# Mutating a minibinder against an HTH arsR-type domain-containing protein

A proline flanked by two serines marks the start of a helix on the target, an HTH arsR-type domain-containing protein. Arginines and small hydrophobic side chains lie nearby, facing an 88-residue minibinder.

Target sequence: MNSDNKLILHVQAEDLAELFKTLADPTRVRIIDALAEAELCVCDLAELLNLSPSATSHQLRVLRGNKLVKFRREGKMVYYALDDEHVLGLYSQGLEHINEHTTTK

Starting binder: MTREELIDKIVEILSELLKEFGINVSKEELRKIYELFSDEFLEEEEKHLKELEEKGPEEKDEDIDMIGAMIFNYKYKNYEEGKEKLNQ

The predicted pose of the binder on its target:
């Protein structure tokens, strides 16, 4: 880190902005919400969110490419989970914030 | 487009995409899976598959691999648990 500069590095700002752009989609937010409690297999995610197989794969690929989710294979099953506790924290804080302000609208 | 026409189109596109990536699933197997889906799922799937069909291999390989995994999952659930569980 540059100790003489109070601002984050340009590359950090770009990476953080990309993270938020990835979350700027209601379907992807609903996927994060579905995974907040436990990992789910990809078919259960598709059914829960009422998405076709191809729509589900697209959304999960975008989330995984931005390190918001991870997957594991168990035989022919593919399971998804939030990548780490920080992803849960981001979602939870955002949800808490909008709930404070939506009730005042 | 009728429900049968929509399924026919999905099966045709998906069969070719899976074959392109070395995934062997017959059109008959694909039809059995997609006949269980709602009209809304079929409409979304046809739209997305047409978009994938337009992409180069590097732009769609991960998507096709994941779709293939879901297809195997649907097949496996049908054989192991019966259809009642899969209609929820």
């Amino acid at each position: 880190m540059n100790s003489d500069n109070k601002l984050i590095l340009h590359v950090q700002a770009e990476d953080l902005a990309e993270l938020f752009k990835t979350l700027a989609d209601p379907t992807r937010v609903r996927i994060i919400d579905a995974l907040a409690e436990a990992e789910l297999c990809v078919c259960d995610l598709a059914e829960l969110l009422n998405l076709s197989p191809s729509a589900t794969s697209h959304q999960l690929r975008v989330l995984r490419g931005n390190k918001l989710v991870k997957f594991r294979r168990e035989g022919k099953m593919v399971y998804y989970a939030l990548d780490d506790e920080h992803v849960l924290g981001l979602y939870s804080q955002g949800l808490e914030h909008i709930n404070e302000h939506t009730t005042t609208k | 487009m009728t429900r049968e026409e929509l399924i026919d189109k999905i099966v045709e596109i998906l069969s070719e995409l899976l074959k392109e990536f070395g995934i062997n699933v017959s059109k008959e197997e694909l039809r059995k899976i997609y006949e269980l889906f709602s009209d809304e799922f079929l409409e979304e799937e046809e739209k997305h598959l047409k978009e994938l069909e337009e992409k180069g291999p590097e732009e769609k390989d991960e998507d096709i691999d994941m779709i293939g995994a879901m297809i195997f999952n649907y097949k496996y659930k049908n054989y192991e648990e019966g259809k009642e569980k899969l209609n929820q």

All structures and binding outcomes here come from computation, and none has been measured. Each variant mutates the binder and is compared with the reference, the best design so far.

## Glutamate 45 to lysine

This mutation is predicted to diminish binding. In the binder's third helix, Glu45 hydrogen-bonds to the target's Ser52 and Ser54 and rests against its Pro53. A carboxylate suits the hydroxyls and exposed backbone NH groups at the start of a helix. Lysine cannot accept such bonds, which may be why the variant has no reliable placement.

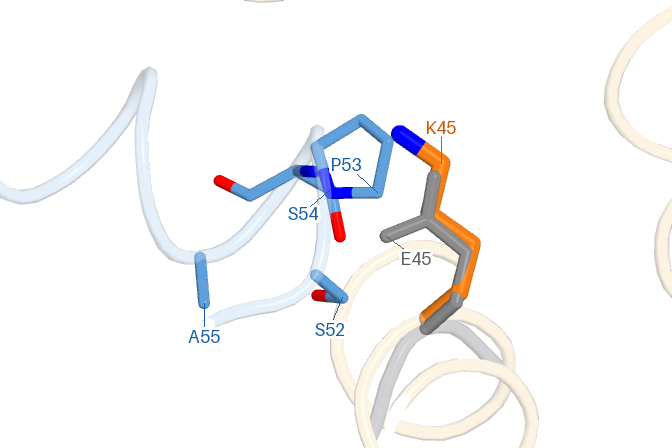
Glutamate 45 to lysine, overlaid on the earlier pose near target Ser52 and Ser54, with the old side chain gray, the new one orange and target residues blue. In every panel, a dashed line is a polar contact in that particular model; the text counts only contacts that most of the models share.

## Methionine 66 to tryptophan, phenylalanine 72 to tyrosine

Together these fourth-helix mutations are predicted to diminish binding. The binder's Met66 lies against the target's Ser57, Leu60 and Tyr80, and its Phe72 against target Lys76. Tryptophan may be too bulky for the methionine's space, but the new complex is too uncertain to show this.

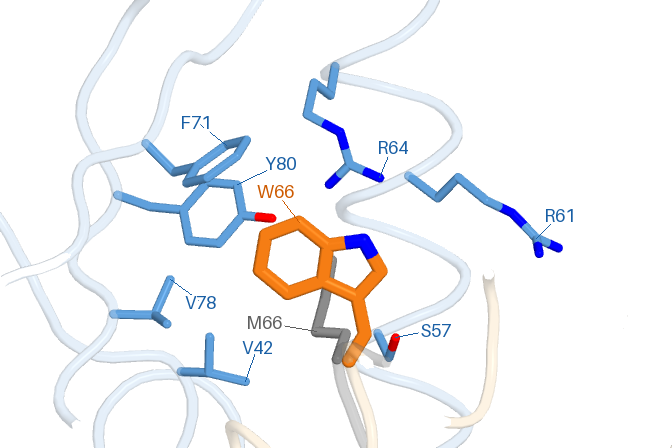
Methionine 66 to tryptophan, near target Val42, Ser57, Val78 and Tyr80.

## Phenylalanine 41 to glutamine

The variant is predicted to boost binding and becomes the reference. The third-helix phenylalanine touches the target's Asn50 and Leu51. Glutamine keeps only Asn50, and binder Met66 loses touch with target Leu60. Lost contacts do not explain a gain, though an amide may suit this polar loop better than a ring.

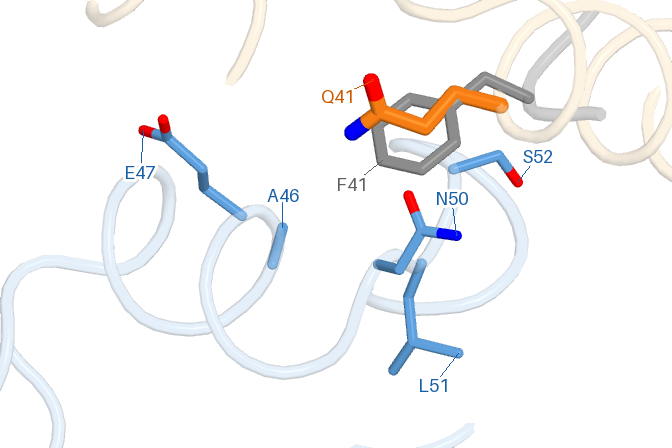
Phenylalanine 41 to glutamine, beside target Asn50, Leu51 and Ser52.

## Phenylalanine 37 to methionine, glutamate 45 to arginine

This pair is predicted to diminish binding sharply, and no dependable pose emerges. The binder gives up a loop ring that covers target Pro53, along with the carboxylate that bonds to target Ser52 and Ser54. Arginine, like lysine, is a donor where an acceptor seems needed, although either mutation could contribute.

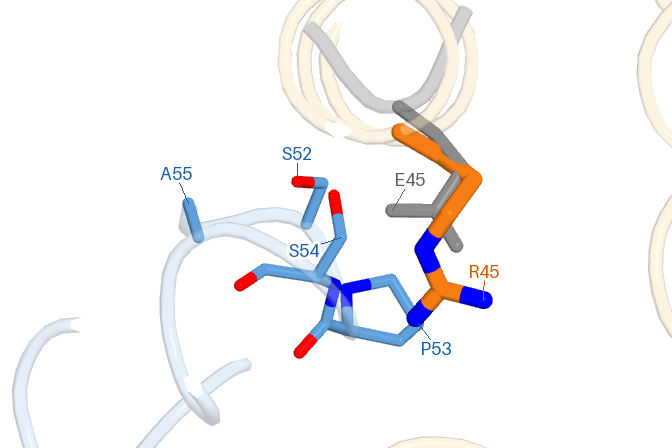
Glutamate 45 to arginine, overlaid on the earlier pose near target Ser52, Pro53 and Ser54.

## Asparagine 73 to phenylalanine, tyrosine 74 to tryptophan

Enlarging these fourth-helix neighbors is predicted to diminish binding. The binder's Phe73 touches target Cys43 and Met77, as asparagine does, but its Trp74 lacks the tyrosine's steady contact with Cys43. Binder Met66 regains target Leu60, evidently without making up the difference.

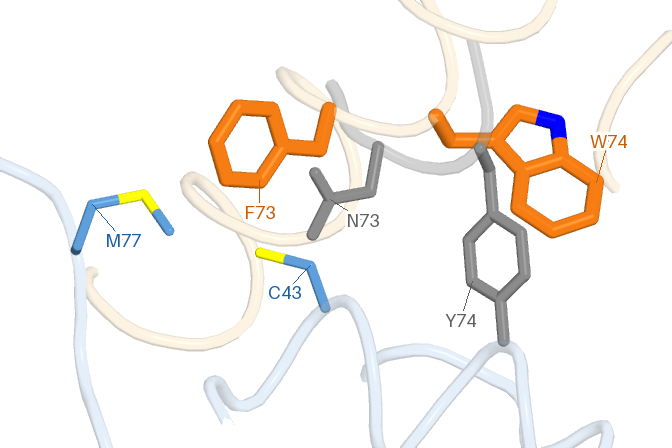
Asparagine 73 to phenylalanine and tyrosine 74 to tryptophan near target Cys43 and Met77, with the old binder overlaid on the new pose.

## Phenylalanine 37 to leucine, glutamate 40 to leucine

The two leucines are predicted to diminish binding. The binder's Leu37 only grazes target Pro53, and its Leu40 loses the glutamate's faint contact with target Asn50, though binder Gln41 gains a hydrogen bond there. Proline stacks well against aromatic rings, so losing the phenylalanine is a plausible cost.

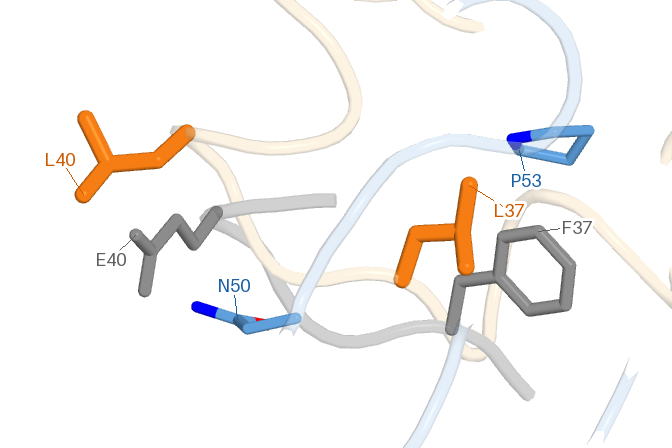
Phenylalanine 37 to leucine and glutamate 40 to leucine, near target Asn50 and Pro53.

## Tyrosine 34 to lysine, asparagine 73 to tryptophan

Here the mutations are predicted to diminish binding greatly, leaving the binder's position unresolved. Tyr34, in its second helix, is another ring against target Pro53, while its Asn73 sits by target Cys43 and Met77. Lost stacking, added bulk or both could be responsible.

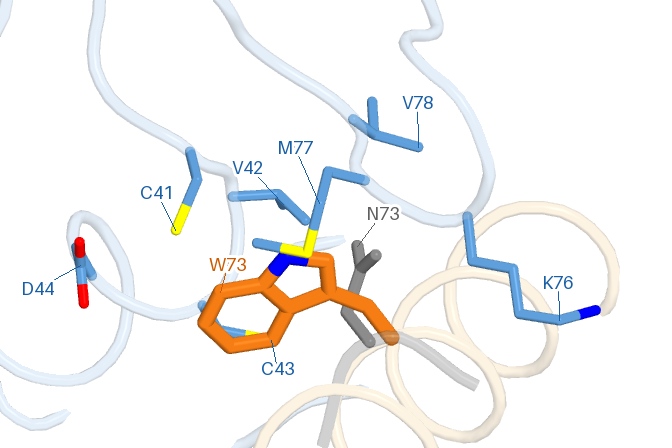
Asparagine 73 to tryptophan, overlaid on the earlier pose near target Cys43, Lys76 and Met77.

## Tyrosine 34 to isoleucine, histidine 48 to glutamine

This variant is predicted to diminish binding. The binder's Ile34 makes no lasting contact with target Pro53, suggesting that hydrophobicity alone cannot replace the ring. In the third helix, Gln48 keeps the histidine's contact with target Ser54 but trades target Ala55 for His58.

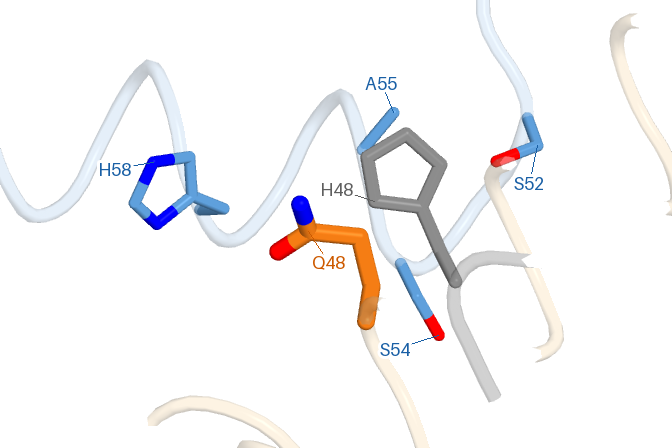
Histidine 48 to glutamine, near target Ser54, Ala55 and His58.

## Glutamate 45 to valine, aspartate 63 to glutamate

Changing both acids is predicted to diminish binding severely, and the modelled arrangement is unreliable. Valine cannot reproduce the glutamate's side-chain bonds to target Ser52 and Ser54. The binder's Asp63 forms a salt bridge with target Arg61, and glutamate preserves that charge, so position 45 is the likelier cause.

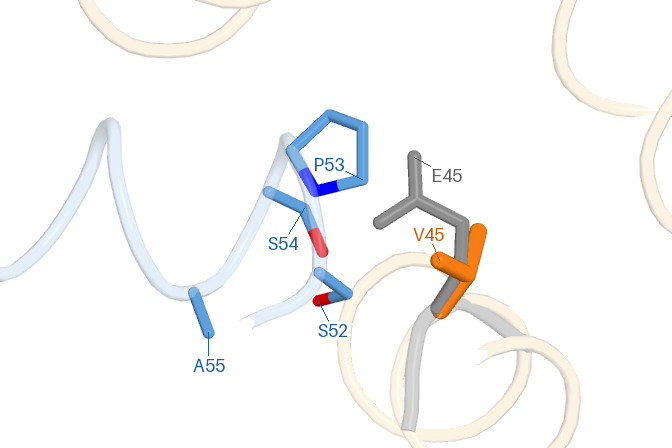
Glutamate 45 to valine, overlaid on the earlier pose near target Ser52, Pro53 and Ser54.

## Glutamine 41 to phenylalanine, methionine 66 to phenylalanine

These mutations are predicted to diminish binding, with no trustworthy pose. The first undoes the earlier gain beside target Asn50. The second puts a rigid ring where a flexible chain meets target Ser57 and Tyr80, but the reversal alone could account for the loss.

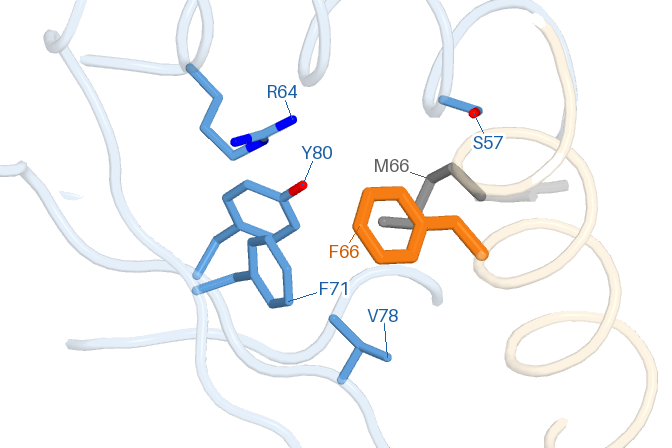
Methionine 66 to phenylalanine, near target Ser57, Val78 and Tyr80.

## Glutamate 40 to aspartate, glutamate 44 to aspartate, aspartate 63 to lysine, asparagine 73 to glutamate

The combination is predicted to diminish binding steeply, and the binder has no settled placement. The shortened acids have less reach toward target Asn50, Ser52 and Ala55, and position 73 brings a charge beside target Cys43 and Met77. Lysine at 63 would turn attraction to target Arg61 into repulsion, a plausible but unisolated cause.

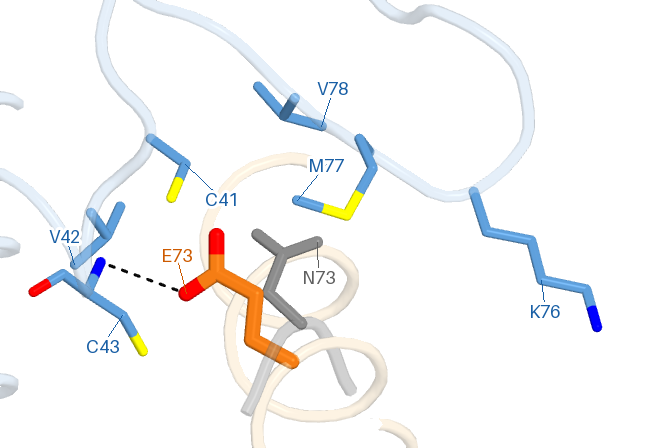
Asparagine 73 to glutamate, near target Cys43, Lys76 and Met77.

## Glutamate 44 to glutamine, phenylalanine 72 to tyrosine

This pair is predicted to boost binding strongly and is carried forward. The binder's Glu44 merely rests on target Ser52 and Ala55, whereas Gln44 hydrogen-bonds to the backbone of target Asn50 and Ser52. An amide can donate to backbone carbonyls as a carboxylate cannot, which may explain the better fit.

The binder's Tyr72 touches target Lys76, where this reference's phenylalanine has no steady contact. Binder Gln41 also gains target Leu51 and Ser52, and binder Glu59 reaches target Arg61. Neither mutation can take sole credit.

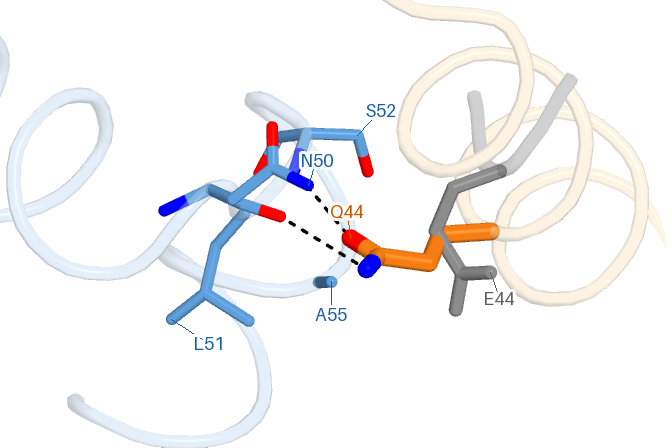
Glutamate 44 to glutamine, beside target Asn50, Leu51, Ser52 and Ala55.

## Histidine 48 to alanine, methionine 66 to leucine

The variant is predicted to boost binding and replaces the reference. The binder's Ala48 keeps target Ser54 and Ala55 but releases His58. Its Leu66 meets target Val42, Ser57, Val78 and Tyr80, just as methionine does in the outgoing reference. Some contacts elsewhere disappear, so contacts offer no explanation. Both new residues favor helices and may steady the binder.

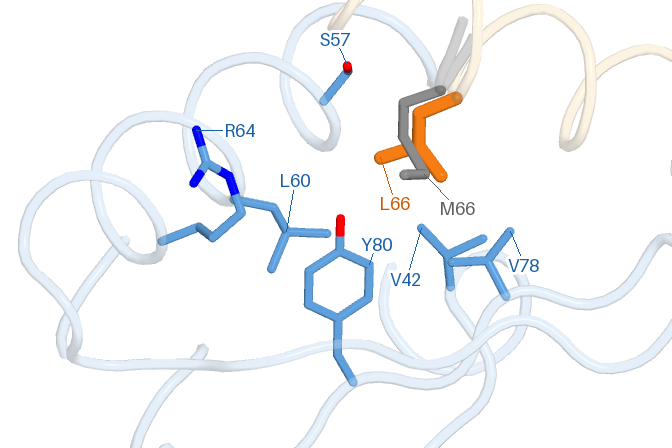
Methionine 66 to leucine, near target Val42, Ser57, Leu60, Val78 and Tyr80.

## Serine 38 to asparagine, glutamine 41 to serine, glutamine 44 to tryptophan, methionine 70 to leucine

Together these are predicted to diminish binding heavily, and the complex becomes uncertain. The binder loses both glutamines that bond to the backbone of target Asn50 through Ser52, while its Ser38 only brushes that loop. Branched leucine may also fit poorly where the binder's Met70 nestles among target Val42, Cys43, Pro53 and Thr56.

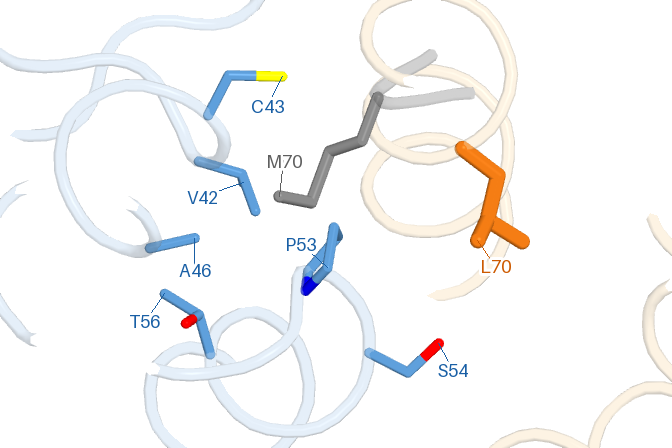
Methionine 70 to leucine, near target Val42, Cys43, Pro53 and Thr56.

## Glutamate 59 to arginine, glutamate 62 to glutamine, isoleucine 67 to tyrosine, tyrosine 74 to aspartate

These fourth-helix mutations are predicted to diminish binding substantially, with no convincing pose. They remove the acids that pair with target Arg61 and Arg64, add bulk beside target Ser54 and Ser57, and take a ring off target Cys43 and Pro53. Any of these could matter.

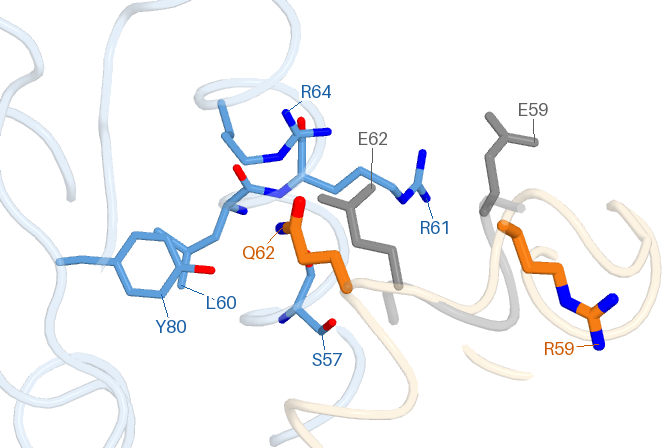
Glutamate 62 to glutamine and glutamate 59 to arginine, overlaid on the earlier pose near target Arg61 and Arg64.

## Phenylalanine 37 to tryptophan, aspartate 65 to glycine

The pair is predicted to diminish binding markedly. The binder's Trp37 keeps target Pro53 and adds Ser52, but binder Glu40 and Gln44 lose their hydrogen bonds to target Asn50, and binder Asp63 loses one to target Ser57. Glycine removes the salt bridge with target Arg73 and may loosen the fourth helix.

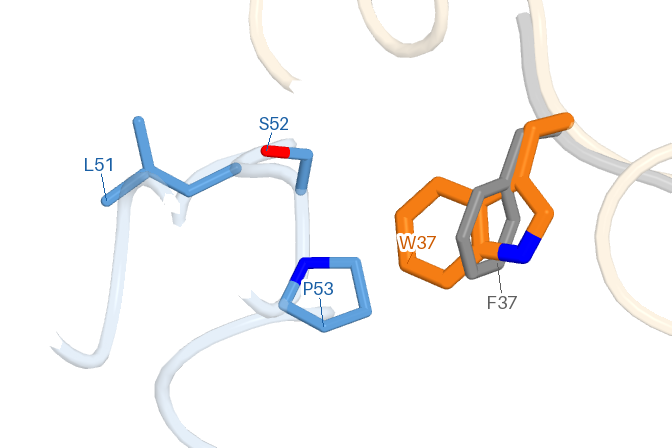
Phenylalanine 37 to tryptophan, near target Leu51, Ser52 and Pro53.

## Glutamine 41 to glutamate, glutamine 44 to asparagine, leucine 49 to isoleucine, glutamate 59 to leucine

This set is predicted to diminish binding considerably, leaving the pose in doubt. On the binder, Glu41 cannot donate a side-chain hydrogen bond to the target's loop, and Asn44 may be too short to reach it. Position 49 changes shape beside target Ser54, and Leu59 forfeits a salt bridge with target Arg61.

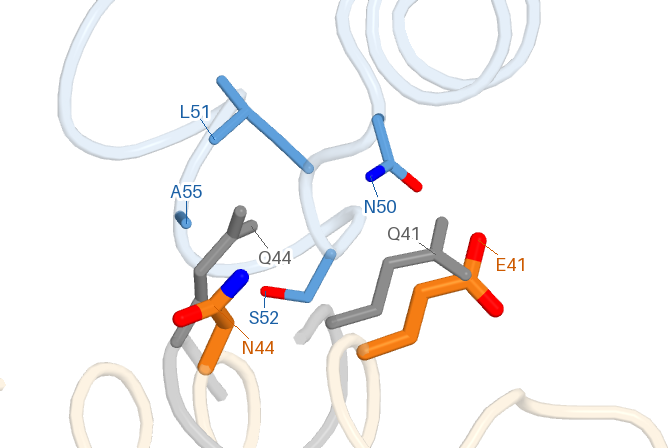
Glutamine 44 to asparagine and glutamine 41 to glutamate, beside target Asn50, Leu51 and Ser52.

## Glutamate 35 to lysine, lysine 55 to serine, proline 57 to glutamate, isoleucine 64 to leucine

The mutations are predicted to boost binding, and the variant becomes the reference. None of the new residues touches the target steadily, and binder Asp63 loses a hydrogen bond to target Ser57. Removing the binder's loop residue Lys55 may relieve repulsion from target Arg61, while the others could help the binder's own fold.

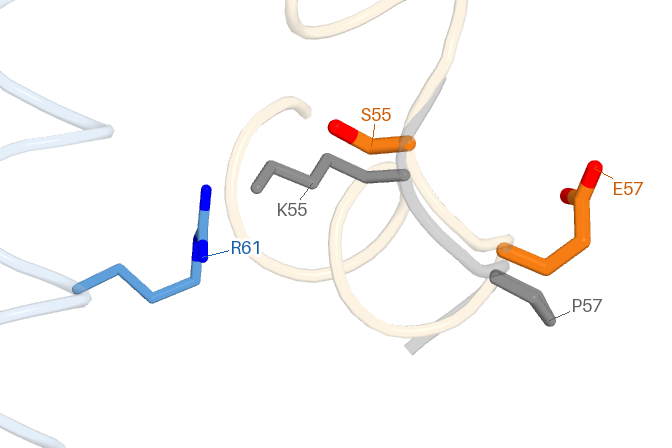
Lysine 55 to serine and proline 57 to glutamate, with target Arg61.

## The final design

That last variant is the best overall. It is predicted to bind far better than the start, through a confidently modelled interface. It carries the mutations to Lys35, Gln41, Gln44, Ala48, Ser55, Glu57, Leu64, Leu66 and Tyr72.

Final binder: MTREELIDKIVEILSELLKEFGINVSKEELRKIYKLFSDEQLEQEEKALKELEESGEEEKDEDLDLIGAMIYNYKYKNYEEGKEKLNQ

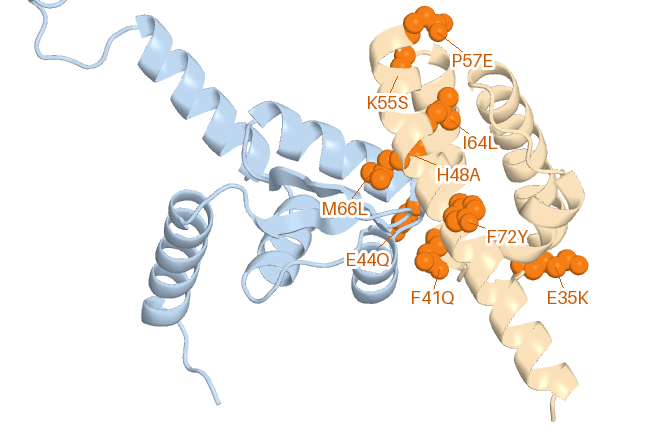
The final complex, with the target pale blue, the binder pale orange and side chains that differ from the start as orange spheres.

## What this target wants from a binder

The predictions favor polar partners for the target's Asn50 through Ser54: glutamate at binder position 45 for the serines, and glutamines at 41 and 44 for the loop backbone. Around target Pro53 and Cys43, they favor keeping the binder's Tyr34, Phe37 and Tyr74 rings.

Along the fourth helix, the favored design places Leu66 and Met70 against the patch around target Val42, with Asn73 by target Cys43 and Tyr72 by target Lys76. Acids at binder positions 59, 62, 63 and 65 face the target's Arg61, Arg64 and Arg73.

The predictions disfavor replacing the binder's Glu45, putting aromatic bulk at 41, 66 or 73, and bringing positive charge near the target's arginines. Only the mutations at 41 and 45 are tested alone, so the other preferences are more tentative.